Target: the addiction module toxin RelE from Methanosarcina.

Target sequence: MTDAYDLIFSDAFISSVKRIQKKDKKLYDSIKHKASEIVNNPYRYKNLRYDMSGLSRVHIGHFVLSFSIDEDTKTVTFEDFEHHDNAY

Starting nanobody sequence: QVQLVESGGGLVQAGGSLRLSCAASGFTFPIYSMAWYRQAPGKEREWVAAIRVSSGSTRYADSVKGRFTISRDNAKNTVYLQMNSLKPEDTAVYYCNVIGRSPGGEVDFYWGQGTQVTVSA

A model of the two together, with the target as the first chain:
């Protein structure tokens, strides 16, 4: 089965995920699940009213997952995963 | 079953070259990216180079740009890191990273166990 969207993870996002994998399996599993949901339906979590940066944001516990959608290239880019206090 | 098999590490003198390989097998769904990271003693793991599977486009950390080349053999799902003009500060454990889907359909992040690169003065 082929995906409708190509998928990019920023180097910062991947580094954060590796640290979390070692420390918090539940959070790690939540990130994987949420990323999978977003790739399957990128517009599910898009908030157009407040997204002046072109980024969409989804909360996982106390953390914020940031991503962007490029419809011309059919690409979802996961940009950052940061603690809520540091994300805004 | 997904496997990442890394090879090519070793001891080399400054100015020398090494070629790392990471063979990825057991993926039944798309691979999105392949990358190399490294971790020097007492330091955090840092990104070195990445290749996007769909386009073949490559990116490099500033510290290795012009000296390292990442490439991929599509037929074998193998990624390479050609390391030239090696310096003592390149000494680290080098890790292969693969991002793709698992057989269950979830996006997943796969890491190798690492291969040691030691560059002597």
């Amino acid at each position: 089965m082929t995906d409708a969207y190509d998928l990019i993870f920023s180097d910062a996002f991947i580094s954060s995920v590796k640290r979390i994998q070692k420390k918090d399996k539940k959070l790690y599993d939540s990130i994987k699940h949420k990323a999978s949901e977003i790739v399957n339906n990128p517009y599910r979590y898009k908030n157009l009213r407040y997204d002046m940066s072109g980024l969409s944001r989804v909360h996982i516990g106390h953390f914020v997952l940031s991503f962007s959608i490029d419809e011309d290239t059919k690409t979802v880019t996961f940009e950052d995963f940061e603690h809520h206090d540091n994300a805004y | 079953q997904v496997q990442l098999v890394e090879s090519g590490g070793g001891l080399v003198q400054a100015g020398g070259s090494l070629r790392l390989s990471c063979a990825a097998s057991g993926f039944t769904f798309p691979i999105y990216s392949m990358a190399w990271y490294r971790q020097a003693p007492g330091k955090e793991r840092e990104w070195v180079a990445a290749i996007r599977v769909s386009s073949g486009s490559t990116r490099y950390a500033d510290s290795v740009k012009g000296r390292f080349t990442i490439s991929r053999d599509n037929a074998k799902n193998t990624v390479y890191l050609q390391m030239n003009s090696l310096k003592p500060e390149d000494t680290a454990v080098y890790y292969c990273n693969v991002i793709g889907r698992s057989p269950g359909g979830e996006v997943d992040f796969y890491w190798g166990q690492g291969t040691q690169v030691t560059v002597s003065a």

All structures and binding effects described here were computed, and none was measured.

### Trial 1: R101Q + D108E

Both changes fell in CDR3 of the nanobody (residues are numbered sequentially along each chain). In the parent, R101 hydrogen-bonded to the target's N40, while D108 packed against the target's K32 and formed a salt bridge with it. The modelled interaction got weaker, and the parent was kept. E108 retained the contacts with K32 and added a hydrogen bond to the target's Y28, but Q101 held no steady contact. Glutamine is shorter than arginine and uncharged, which may explain the lost contact, although the pair was not separated here.

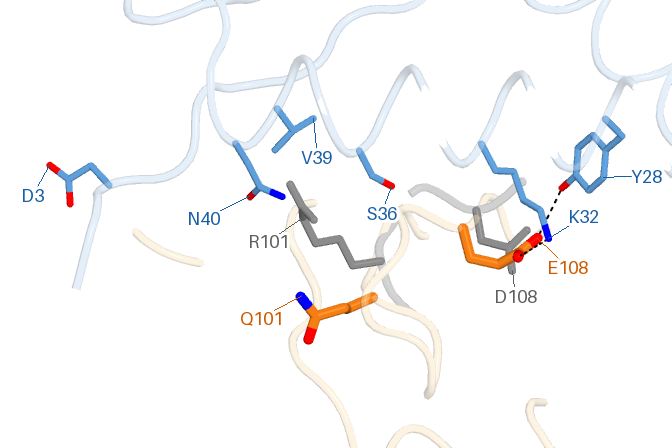
Close-up of R101Q + D108E, with the old side chains in gray, the new ones in orange and target residues, including Y28, K32 and N40, in blue. The close-ups each come from a single predicted structure, whose polar contacts are dashed; a bond that most other predictions lack is treated as absent in the text.

### Trial 2: P30S + Y32V

These two changes were in CDR1. P30 had no steady contact with the target, whereas Y32 packed on L7, a residue in a target strand. The variant was predicted to bind more weakly than the parent, which stayed in place. Neither S30 nor V32 made a steady contact. Valine is much smaller than tyrosine and lacks its aromatic ring, so a loss of packing surface at position 32 is a plausible cause.

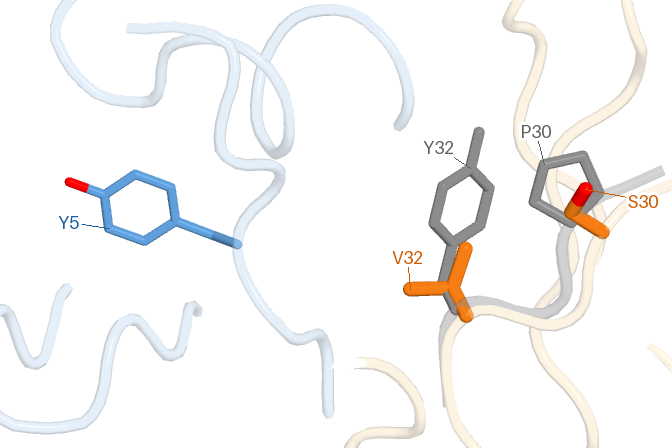
Close-up of P30S + Y32V, with the old binder laid onto the new pose and the target's Y5 drawn.

### Trial 3: N97D + V107T

Both positions are in CDR3. N97 had no steady target contact; V107 packed on L7 and S36 of the target, and its backbone hydrogen-bonded to S36. The modelled interaction became much weaker, so the parent was unchanged. The variant's placement was too uncertain for new contacts to be described. Threonine is close to valine in size but more polar, which may have suited this packing less well; the contribution of N97D is unknown.

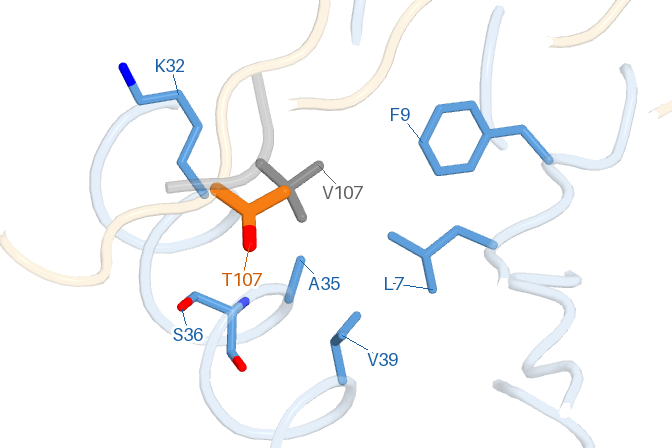
Close-up of V107T, with target residues L7, F9, K32, A35, S36 and V39.

### Trial 4: S54A + S55T

The next variant altered two neighbours in CDR2. S54 hydrogen-bonded to the target's D6, and S55 touched nothing steadily. The predicted interaction was much weaker, and the parent was retained. Again the model gave no reliable placement. Alanine cannot make the side-chain hydrogen bond that serine can, so losing the link to D6 may have contributed, but the two changes were made together.

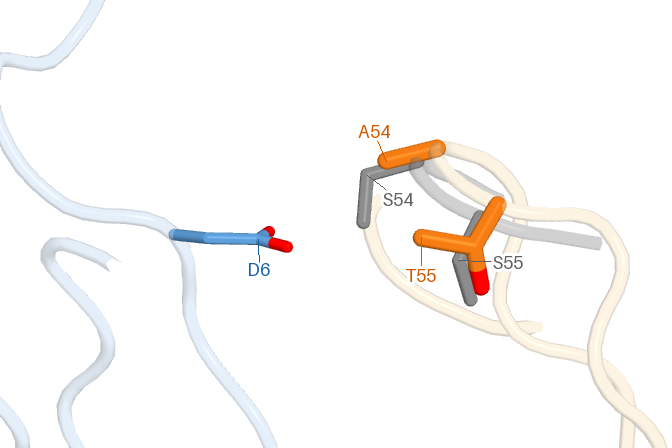
Close-up of S54A + S55T, with the variant laid onto the earlier design's pose and the target's D6 drawn.

### Trial 5: Y32W

This variant returned to position 32 in CDR1, where the parent's Y32 packed on the target's L7. Here the modelled interaction got stronger, and Y32W was carried forward into a new parent. W32 packed on A4 and Y5, in a target loop, and on V39, in a helix. Elsewhere, R45 of the nanobody framework gained a salt bridge with the target's D11. Tryptophan's larger aromatic surface probably helped it reach more of the target.

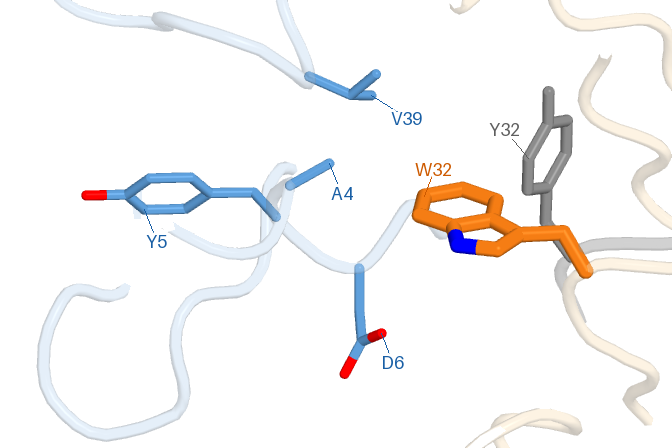
Close-up of Y32W, with the old binder laid onto the new pose and target residues A4, Y5, D6 and V39.

### Trial 6: V107E + F109E

Two apolar CDR3 residues were exchanged for glutamate. V107 packed on the target's A35 and S36. F109 packed on F9, Y28 and K32, and its backbone hydrogen-bonded to Y28. The result was a much weaker predicted interaction, leaving the parent as it was. No trustworthy pose emerged from which to read new contacts. Placing two negative charges where apolar side chains had packed is the likely problem, though their shares cannot be divided.

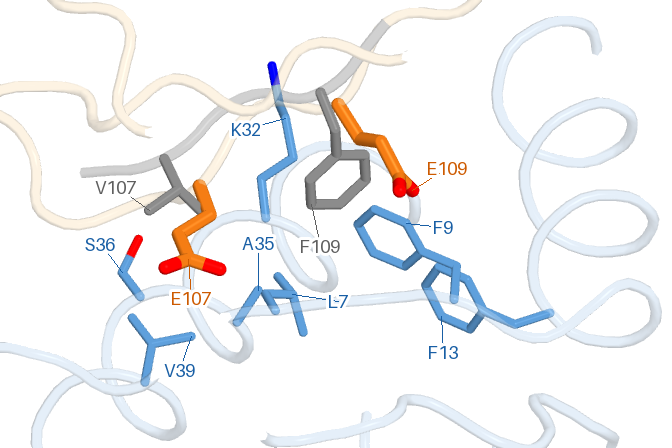
Close-up of V107E + F109E, with the variant laid onto the earlier design's pose and target residues including F9, F13, K32, A35 and S36.

### Trial 7: R101M

This single change in CDR3 replaced R101, which hydrogen-bonded to the target's N40. The modelled interaction weakened, and the parent kept its arginine. M101 packed on A4 instead, and W32 gained packing on D6. Against that, R45 lost its salt bridge with D11, the backbone of F109 lost its hydrogen bond to Y28, and W111 no longer packed on K18. Methionine is uncharged and apolar, so it probably could not replace arginine's polar contact with N40.

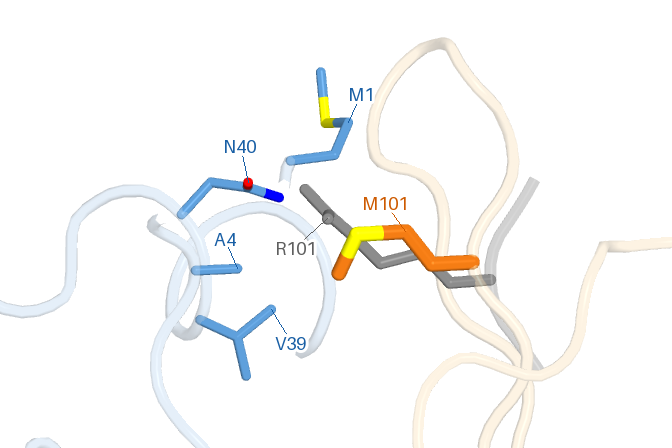
Close-up of R101M, with target residues M1, A4, V39 and N40.

### Trial 8: N97M + I99V

Both changes were in CDR3, facing the target's strands. N97 made only marginal contact with F9, while I99 packed on L7 and F9. The variant was predicted to interact much more weakly, and neither change was kept. M97 did pack on F9, but V99 had only slight contact with L7. R45 also lost its packing and salt bridge with D11, while E46 came near that same negative charge. Valine's smaller side chain may have left the strand less well covered, but the effects of the two changes remain mixed.

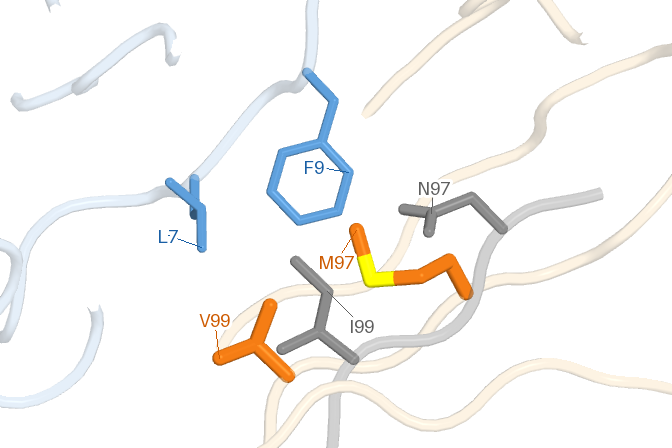
Close-up of N97M + I99V, with target residues L7 and F9.

### Trial 9: W32V

Here the parent's W32, which packed on the target's A4, Y5 and V39, gave way to valine. The modelled interaction became much weaker, and W32 stayed in the parent. V32 made no steady contact, and R59 in CDR2 stopped packing on T75. The loss of a large aromatic side chain is the simplest explanation.

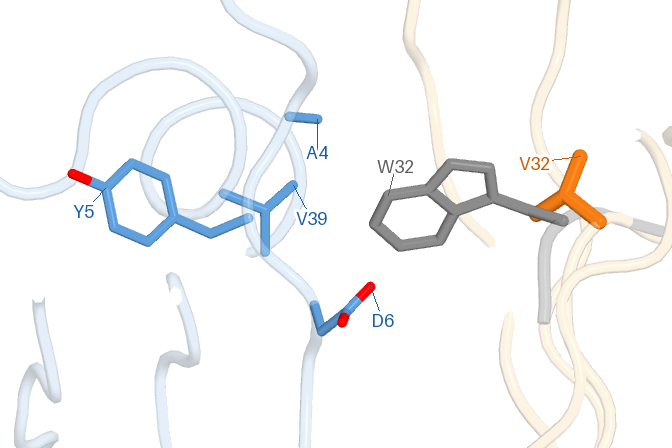
Close-up of W32V, with target residues A4, Y5, D6 and V39.

### Trial 10: W32I

The same tryptophan, with the same three packing partners, was then replaced by isoleucine. The predicted interaction weakened, though less severely than with valine, and the parent did not change. I32 had no steady contact either. Y37 lost its packing on I14, R45 its salt bridge with D11, and R59 its packing on T75. Isoleucine is apolar but neither aromatic nor as large as tryptophan, which suggests that greasiness alone was not enough here.

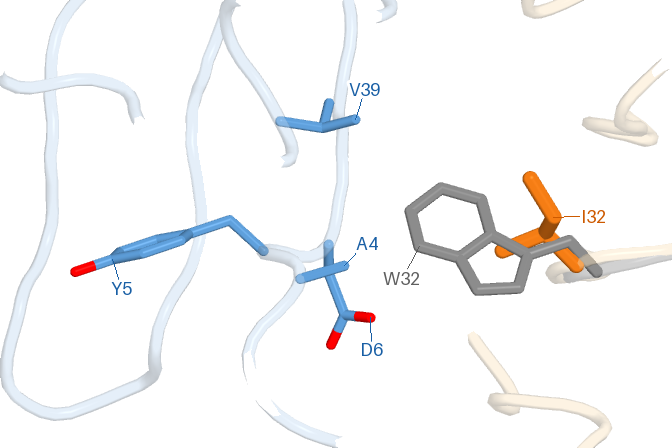
Close-up of W32I, with target residues A4, Y5, D6 and V39.

### Trial 11: D108P

In CDR3, D108 packed on the target's K32 and paired with it in a salt bridge. Changing it to proline made the modelled interaction much weaker, so the parent retained D108. The variant had no dependable pose. Proline carries no charge to pair with the lysine, and that loss probably mattered.

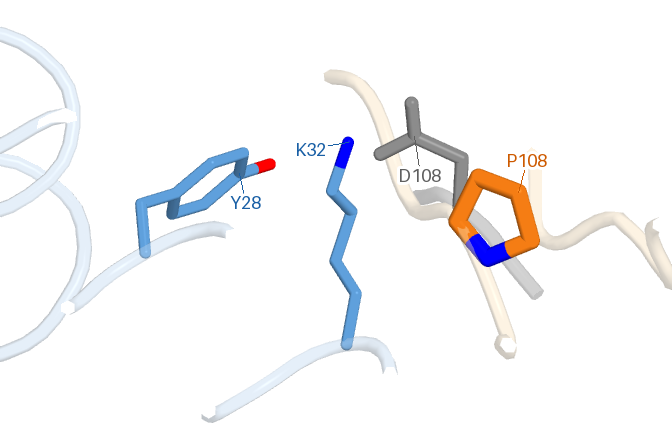
Close-up of D108P, with target residues Y28 and K32.

### Trial 12: R59K + F109W

This variant joined a CDR2 change to one in CDR3. R59 packed on the target's T75 and hydrogen-bonded to it; F109 packed on F9, Y28 and K32, with a backbone hydrogen bond to Y28. The modelled interaction got stronger, and both changes entered the new parent. K59 formed a salt bridge with D6, packed on T73, and hydrogen-bonded to T75 and the backbone of T73. W109 packed on F9, F13, K32 and A35, and the backbone of G105 gained a hydrogen bond to N40. Some contacts were lost, among them the salt bridge between R45 and D11. Tryptophan's larger aromatic surface and the new charge pair may both have helped, but the trial does not separate them.

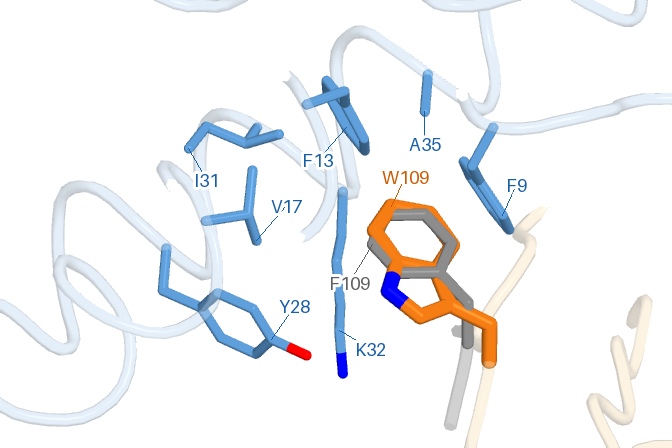
Close-up of F109W, with target residues including F9, F13, Y28, K32 and A35.

### Trial 13: N97D + D108P

Two earlier changes were combined in the new parent, where N97 only grazed the target's F9 and D108 still packed on K32 and held its salt bridge. The predicted interaction was much weaker, and the parent stood. No reliable contacts could be read for D97 or P108. Loss of the negative charge facing K32 is again a likely factor, in line with D108P alone; any effect of N97D remains hidden.

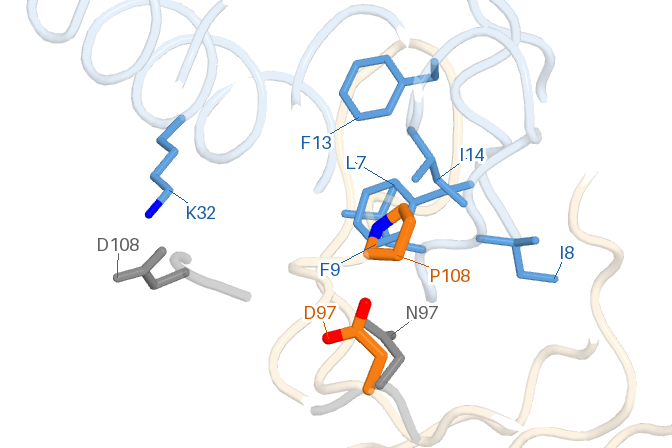
Close-up of N97D + D108P, with the variant laid onto the earlier design's pose and target residues including L7, F9, F13 and K32.

### Trial 14: S54H + G105S

S54, in CDR2, had no steady contact in this parent, while the backbone of G105, in CDR3, hydrogen-bonded to the target's N40. The modelled interaction became much weaker, and neither change was adopted. H54 also lacked a steady contact, and S105 only brushed S36 and N40. W32 regained packing on V39, but K59 lost its salt bridge with D6 and R45 lost its contacts with D11. The broken charge pair at D6 may have contributed, though neither change can be singled out.

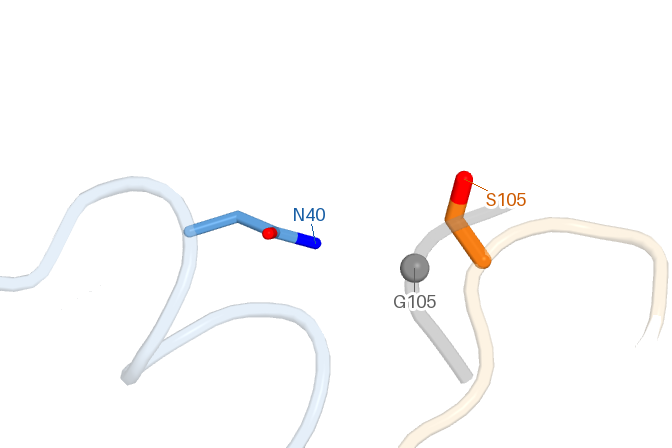
Close-up of G105S, with the target's N40.

### Trial 15: R52A + I99Y

In CDR2, R52 formed a salt bridge with the target's D6 and hydrogen-bonded to the backbone of A4. In CDR3, I99 packed on L7 and F9. The variant was predicted to interact much more weakly, so the parent was kept. A52 scarcely met D6. Y99 still packed on L7 and hydrogen-bonded to the backbone of Y5, but it lost F9. Alanine cannot supply arginine's positive charge, a probable part of the cause, while the effect of I99Y is unresolved.

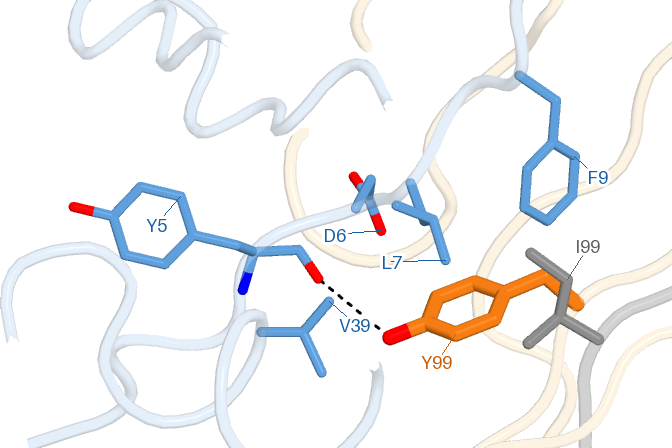
Close-up of I99Y, with target residues Y5, D6, L7, F9 and V39.

### Trial 16: S55T + V107L

S55, in CDR2, had no steady contact. V107, in CDR3, packed on the target's A35 and S36, with a backbone hydrogen bond to S36. The modelled interaction got stronger, and both changes were carried forward. T55 still touched nothing steadily. L107 kept the backbone bond and packed on S36 and V39. W32 gained a hydrogen bond to D3, and R52 now hydrogen-bonded to the backbones of D3 and Y5. Leucine's larger apolar side chain may explain the added contact with V39, but S55T was not tested alone.

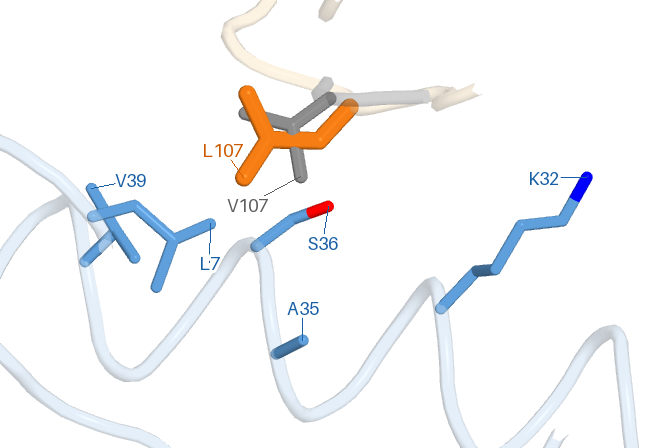
Close-up of V107L, with target residues L7, K32, A35, S36 and V39.

### Overall result

The best design was the variant from Trial 16, which carried Y32W, S55T, R59K, V107L and F109W. Its predicted interaction was much stronger than that of the starting nanobody.

Final nanobody sequence: QVQLVESGGGLVQAGGSLRLSCAASGFTFPIWSMAWYRQAPGKEREWVAAIRVSTGSTKYADSVKGRFTISRDNAKNTVYLQMNSLKPEDTAVYYCNVIGRSPGGELDWYWGQGTQVTVSA

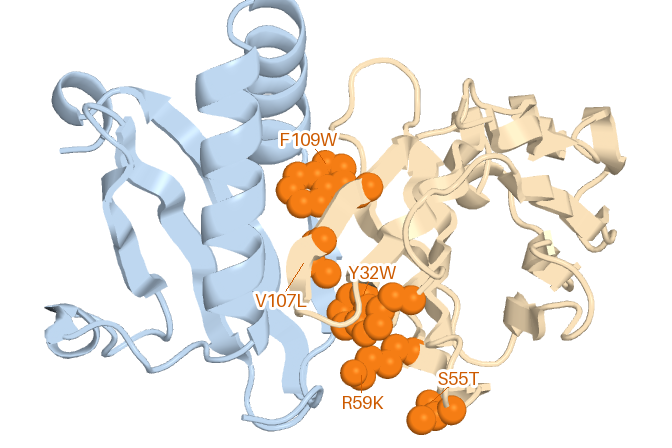
The whole final complex, with the target in pale blue, the binder in pale orange and the side chains that differ from the start as orange spheres.

### What this target wants from a binder

The predictions favor a large aromatic side chain at position 32. Tryptophan surpassed tyrosine, and both valine and isoleucine were weaker replacements for it. Position 109 also appears to want an aromatic residue to cover F9 and the neighbouring helix; tryptophan was favored there alongside R59K, and glutamate is best avoided.

At position 107, an apolar side chain seems to suit the surface around S36 and V39. Leucine was favored, whereas threonine and glutamate appeared only in weaker variants, always with a second change. Isoleucine at 99 packs on L7 and F9, and the valine and tyrosine variants were weaker, again with other changes present.

Charge matters too. The target presents D3 and D6 to the binder, and in the final model R52, K59 and R101 all pair with one or both. Arginine at 101 is the best supported, since methionine alone weakened the interaction; the case for positive charge at 52 and 59 rests on combined changes. Opposite K32, an acidic residue at 108 is favored and proline should be avoided. Glutamate kept that salt bridge, but was tested only with R101Q.

Glycine at 105 is a cautious choice, and the separate effects of positions 30, 54, 55 and 97 remain open.